# Mutational analysis of a minibinder designed against a DUF309 domain-containing protein

The target was a DUF309 domain-containing protein from Cyanophyceae.

Target sequence: MSWVSHHSQSEHYANLAEEALREQNNARAIELYRLAAEAEILALEALEPTKTRTIGITAVSAASLLYKAQEFRSSEQLAYQWLITDLLPAFAIRQLQELLQVIWSSRELVQKRA

Starting minibinder sequence: MSLREALKFVIKEIEGGVYAAFYNEARGRSVEDFAEFVAEILELASEEPPPPLEEILKILKSVDPNASAAEVAAALRKRLGAR

Backbone model:
Amino acid sequence: MSWVSHHSQSEHYANLAEEALREQNNARAIELYRLAAEAEILALEALEPTKTRTIGITAVSAASLLYKAQEFRSSEQLAYQWLITDLLPAFAIRQLQELLQVIWSSRELVQKRA
Amino acid sequence: MSLREALKFVIKEIEGGVYAAFYNEARGRSVEDFAEFVAEILELASEEPPPPLEEILKILKSVDPNASAAEVAAALRKRLGAR
Repeated sequence: MSWVSHHSQSEHYANLAEEALREQNNARAIELYRLAAEAEILALEALEPTKTRTIGITAVSAASLLYKAQEFRSSEQLAYQWLITDLLPAFAIRQLQELLQVIWSSRELVQKRA
Repeated sequence: MSLREALKFVIKEIEGGVYAAFYNEARGRSVEDFAEFVAEILELASEEPPPPLEEILKILKSVDPNASAAEVAAALRKRLGAR
């Protein structure tokens, strides 16, 4: 319900994903990043528009978690969704634009492998 | 949660939460912007009125700009948690 509750759950899943990566269990890490992203999106949705700095940090985090979960299309869509809103502080705009560049580079690499 | 518990939550996020690197980058760019982050989170987490932004900012300005996240967290804990 609250940002704190949802964000804490996202952090829990993200920490488990990092642990899974250290154990070289990539499939589990991807699934845990997906769960972390779902929780972080709920946290983002719980924020009132006046919490602009927290909105910015949470949106960047959610998009980044989707990228780590290899949900590239969803990551890209979320980044665009927030970039068009005028609600984001400058740091969040920059970080989402940087994430989009990374996503686009990953798409090109996958296409070249074919 | 109480203000004391909310402060523990904020400190955890600064010291080693998933946002720690982001908070430290923001602090390096603008202590005022970082103070507003701290105030926002305390307001979101606490059932009690949080400290005034000016008090949070004063504490953050008293810390060495190159201080670690742990040192920043200790200053917040000492000045706001002790009451």

All structures were predicted, and the binding outcomes were computed from their interfaces rather than measured.

(1) The first variant combined A20K in binder helix 2 with E36Q in helix 3. A20 had no stable target contact, whereas E36 lay against target R53 and formed a salt bridge with it. The pair amounted to an upgrade in predicted binding and was carried into the parent sequence. K20 also made no stable contact, Q36 stayed against R53 without the salt bridge, and binder E40 gained a hydrogen bond to the backbone of target T52. That bond may have helped, but neither mutation could be credited individually.

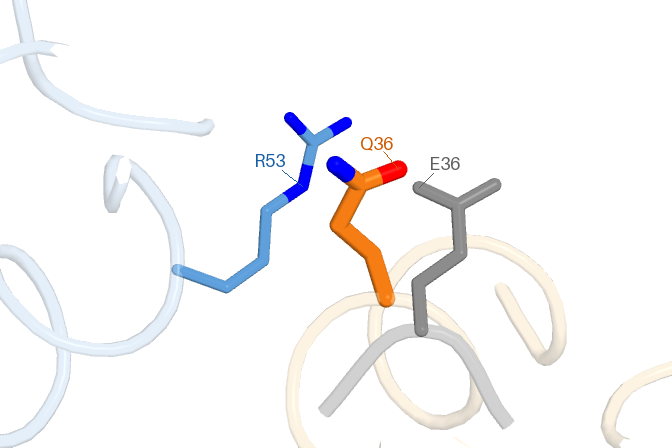
E36Q beside target R53, with the old side chain in gray, the new one in orange and the target in blue. These views use one predicted model apiece and draw its polar contacts as dashes; the text counts only contacts that most of the models share.

(2) D33V replaced a helix 3 aspartate that both packed against target R53 and paired with its charge. The conclusion for D33V was that predicted binding deteriorated, and the parent sequence was kept. V33 had no consistent target contact, although binder Q36 gained a hydrogen bond to R53. This neutral bond probably could not replace the close fit of aspartate against the arginine.

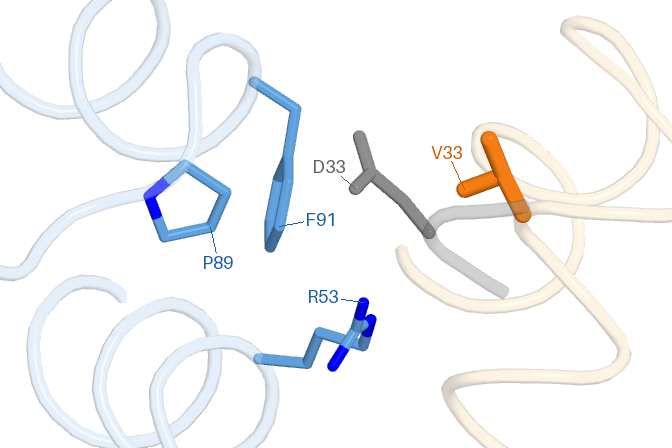
D33V with target R53, P89 and F91.

(3) D33E lengthened the same binder partner of target R53 by one methylene group while preserving its charge. The D33E variant showed poorer predicted binding and was set aside. E33 retained the salt bridge but no longer packed against R53, and binder Q36 again hydrogen-bonded to that arginine. Together with D33V, this suggested that the geometry of the short aspartate mattered and that negative charge alone was insufficient.

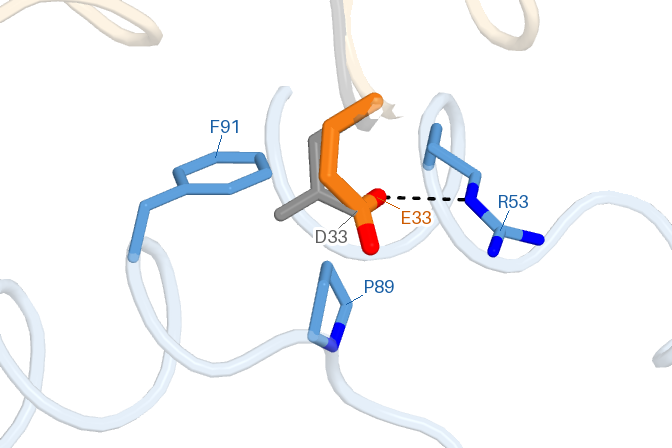
D33E with target R53, P89 and F91.

(4) L44Y exchanged a helix 3 leucine that nestled among target W3, L47, K51 and T54. The mutation represented a large downgrade in predicted binding, so leucine was retained. The variant could not be placed reliably on the target, leaving the contacts of Y44 unknown. A site shared by several target side chains may have had too little room for a longer, rigid aromatic group.

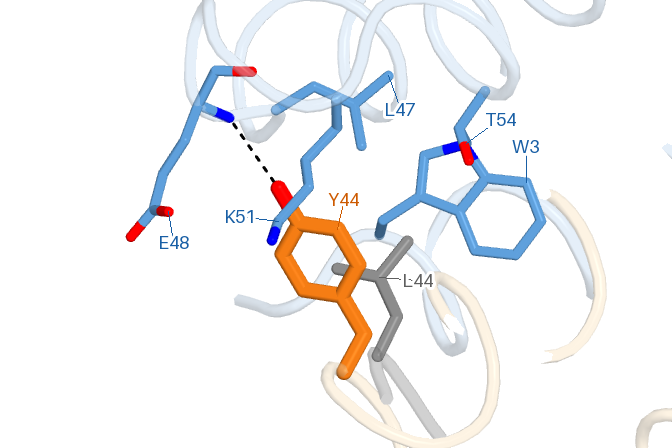
L44Y with target W3, L47, E48, K51 and T54.

(5) I41R introduced arginine one turn earlier in helix 3, where isoleucine rested against target W3 and T54. For I41R, the finding was that computed binding deteriorated sharply, and the parent sequence stood. No dependable model of the complex emerged. Arginine is longer than isoleucine and costly to remove from water, and it was probably ill suited to a close, largely nonpolar contact.

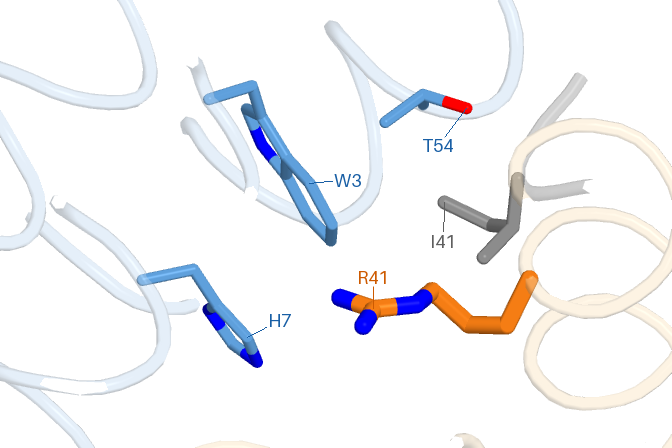
I41R with target W3, H7 and T54.

(6) L44W placed tryptophan at the binder leucine that contacted target W3, L47, K51 and T54. This variant showed much poorer predicted binding and was not kept. As with tyrosine, its position on the target was uncertain. The two results suggested that position 44 depended on the size and shape of leucine, since even a strongly hydrophobic aromatic residue did not substitute for it.

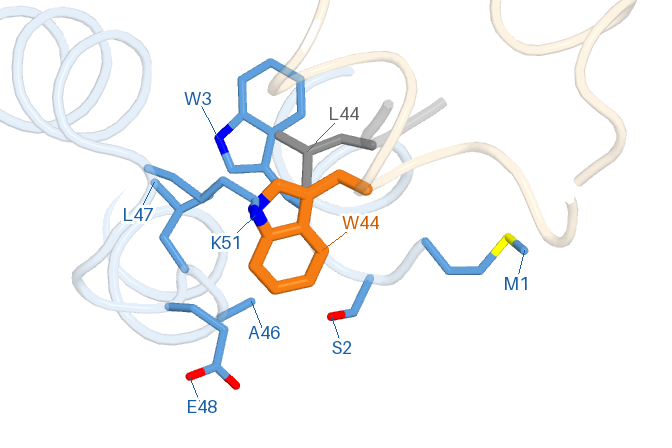
L44W with nearby target residues, including W3, L47 and K51.

(7) F37Y and E40N were introduced together in helix 3. F37 lay against target R53, T54 and I57. E40 contacted target K51 and R53 and hydrogen-bonded to the backbone of T52, R53 and T54, as well as to the T54 side chain. The pair was a severe downgrade in modelled binding and was discarded. No bound arrangement was predicted with confidence. The added hydroxyl may have disturbed packing, or the shorter, neutral asparagine may have failed to engage the backbone, but the effects could not be separated.

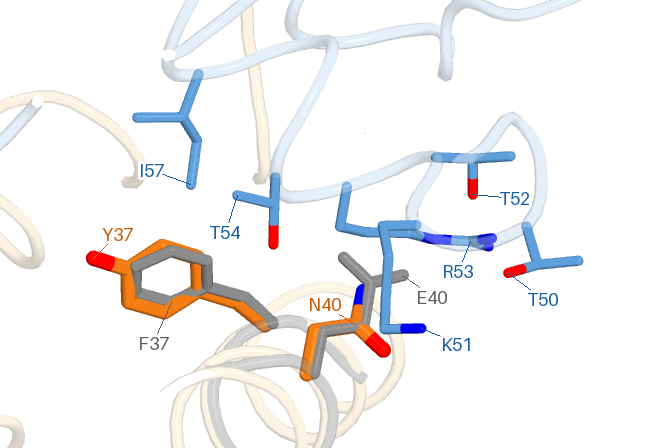
E40N and F37Y, superimposed on the parent pose, with target T50 to T54 and I57.

(8) F9I replaced a helix 1 phenylalanine that leaned on target W3 and V4. The result for F9I was that predicted binding held about steady, and the parent sequence remained in place. I9 only grazed V4 and no longer packed against W3. The aromatic contact therefore appeared to contribute little, perhaps because binder I41 and L44 also covered target W3.

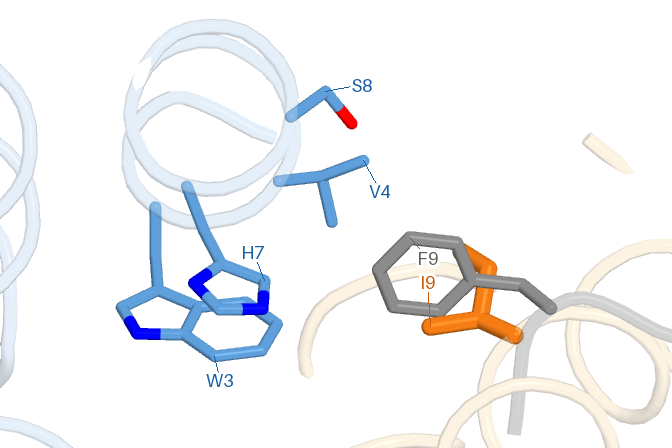
F9I with target W3, V4, H7 and S8.

(9) A39W enlarged a helix 3 alanine that had no persistent contact with the target. The A39W variant showed better predicted binding and became the parent sequence. W39 likewise made no persistent contact, so the interface contacts did not explain the gain. An indirect effect on the helix carrying binder F37, E40 and I41 was possible but not demonstrated.

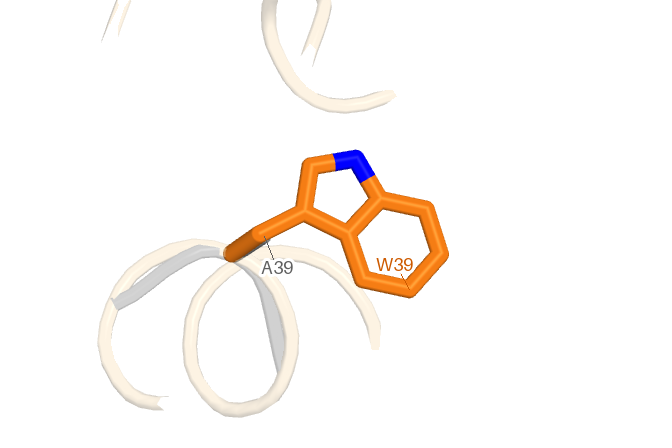
A39W, with no target residue close enough to be drawn.

(10) A45L altered a helix 3 alanine that only brushed target V4. It proved a downgrade in predicted binding and was not carried forward. L45 packed against V4 more fully than alanine had, so added hydrophobic contact was not in itself beneficial. The larger side chain may have hindered the seating of this end of the helix.

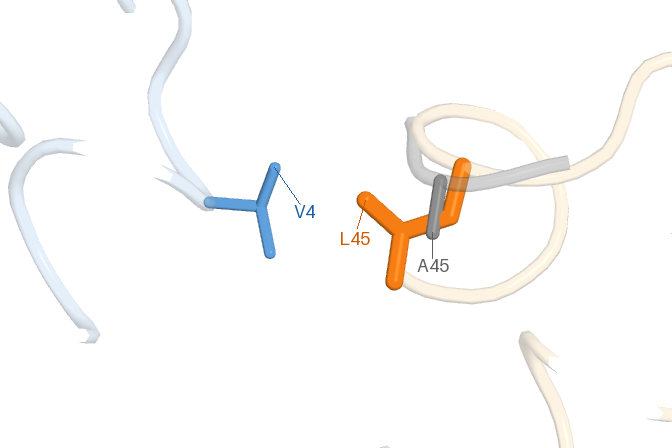
A45L beside target V4.

(11) E40S shortened the helix 3 glutamate that lay against target K51 and R53 and hydrogen-bonded to the T52 to T54 backbone and the T54 side chain. The conclusion for E40S was that computed binding deteriorated greatly, and glutamate was kept. The variant had no reliable placement on the target. A carboxylate is well suited to the exposed backbone NH groups at the start of a helix, as at target T52, and serine presumably lacked the reach and charge for that role.

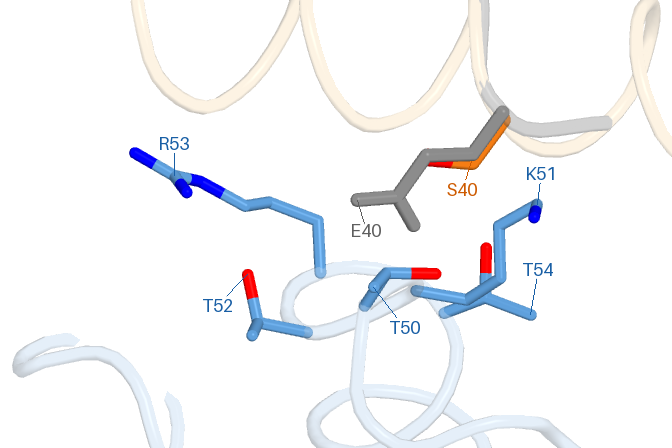
E40S, superimposed on the parent pose, with target T50 to T54.

(12) F22D in helix 2 was combined with F37Y in helix 3. In the parent sequence, F22 contacted target I57 and F91, and F37 contacted target R53 and I57. The double variant showed far poorer predicted binding and was dropped. Its docking was too uncertain for new contacts to be assigned. Both mutations added polarity around target I57, which probably favored nonpolar partners. Because neither was examined alone, the loss could not be attributed to one of them.

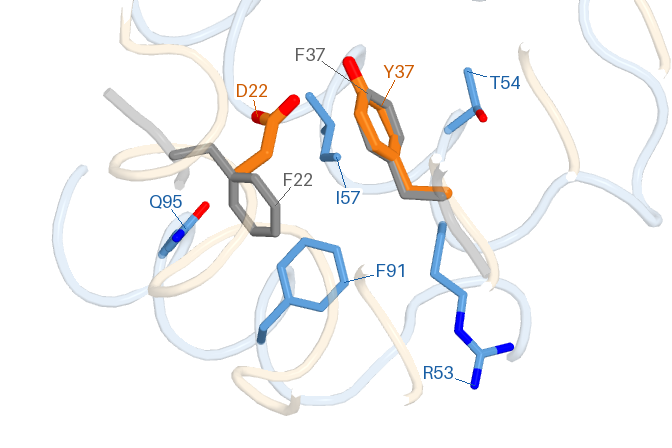
F22D and F37Y, superimposed on the parent pose, with target R53, T54, I57, F91 and Q95.

(13) F37Q, as a single mutation, removed the binder ring that rested on target R53 and I57. It constituted a large downgrade in predicted binding, and the parent sequence was unchanged. Q37 still touched R53 and hydrogen-bonded to target T54, but lost I57. Binder Q36 gained a hydrogen bond to R53, and binder L44 gained contact with T54. However, binder E40 lost its packing against R53 and its bonds to the target T52 and R53 backbone. The phenylalanine thus seemed both to cover I57 and to help position E40.

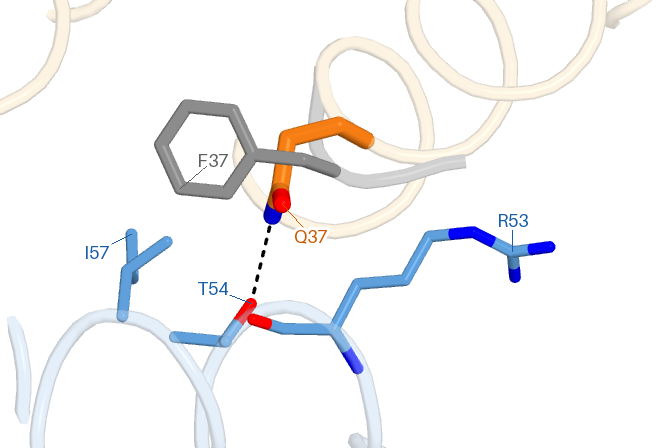
F37Q with target R53, T54 and I57.

(14) I41W substituted tryptophan for the helix 3 isoleucine adjoining target W3 and T54. The finding for I41W was that modelled binding deteriorated markedly, so isoleucine was retained. W41 kept both contacts and added a hydrogen bond to T54. Elsewhere, binder V18 met target E11, binder E25 formed a salt bridge with target R94, and binder Q36 hydrogen-bonded to target R53. These gains did not explain the large loss. Taken with I41R, the result suggested that larger side chains fitted poorly here.

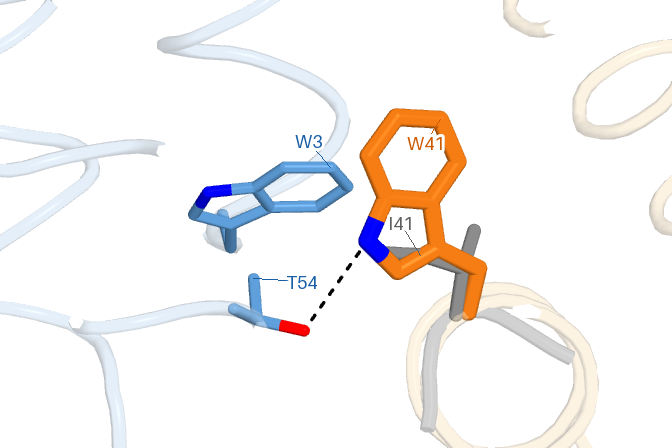
I41W with target W3 and T54.

(15) A26E added a negative charge to the binder loop between helices 2 and 3, at an alanine with no stable target contact. The A26E variant showed better predicted binding and was adopted as the parent sequence. E26 made no stable contact either, but binder R29 no longer lay near the like charge of target R94, and binder L44 lost contact with target L47. Reduced repulsion between the loop and R94 was a plausible cause, although binder R27 was close to R94 in this model.

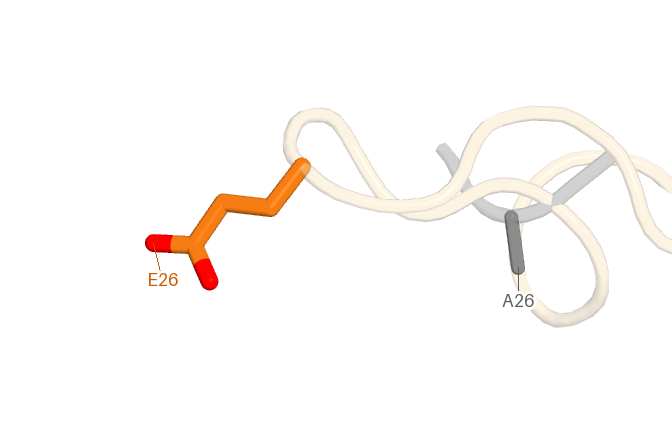
A26E, with the previous binder superimposed on the new pose and no target residue close enough to be drawn.

(16) A45W placed tryptophan at the helix 3 alanine that lightly touched target V4. It amounted to a large downgrade in predicted binding and was not retained. The complex could not be modelled with confidence. The penalty grew from leucine to tryptophan, consistent with limited space between this position and the beginning of the target's first helix.

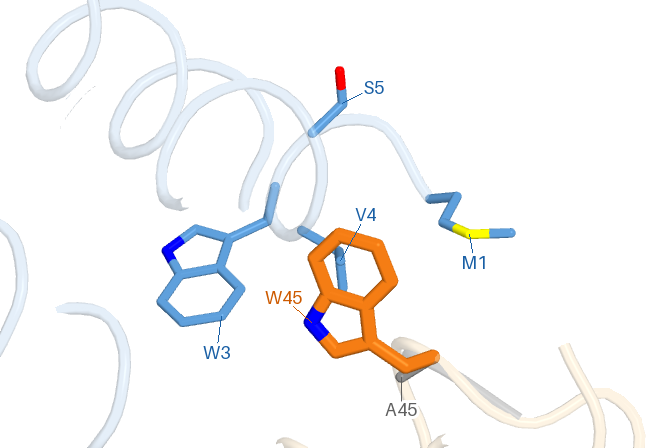
A45W, superimposed on the parent pose, with target M1, W3, V4 and S5.

The best design overall was variant 15, carrying A20K, A26E, E36Q and A39W. Its predicted binding was far better than that of the starting design, and its interface was modelled with confidence.

Final sequence: MSLREALKFVIKEIEGGVYKAFYNEERGRSVEDFAQFVWEILELASEEPPPPLEEILKILKSVDPNASAAEVAAALRKRLGAR

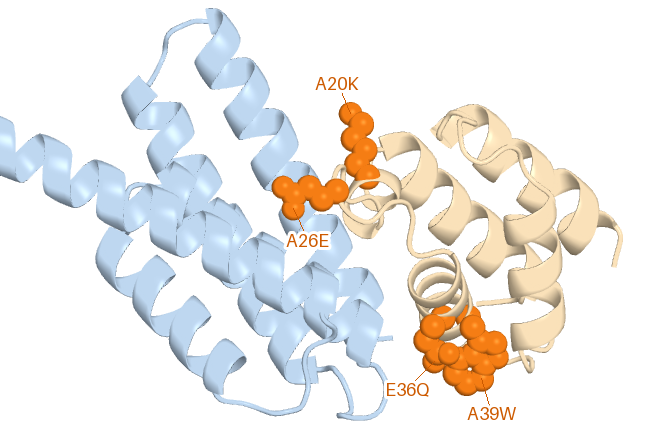
The final complex, with the target in pale blue, the binder in pale orange and side chains that differ from the start as orange spheres.

The predictions favored an interface carried mainly by binder helix 3. They called for glutamate at position 40 to engage the target T52 to T54 backbone, phenylalanine at 37 against target R53 and I57, and aspartate at 33 to pair with R53. Target W3 was best met by branched aliphatic side chains, isoleucine at binder position 41 and leucine at 44, with a small alanine at 45. Binder F22 covered target I57 and F91, although its contribution was never isolated, while position 9 tolerated isoleucine in place of phenylalanine.

The predictions disfavored larger residues at binder positions 41, 44 and 45, a polar replacement at 37, a shorter neutral one at 40, and valine or glutamate at 33, even when new contacts appeared. They favored leaving this core intact and varying its surroundings: the retained mutations lay at positions without stable target contacts (20, 26 and 39) or preserved existing packing (36).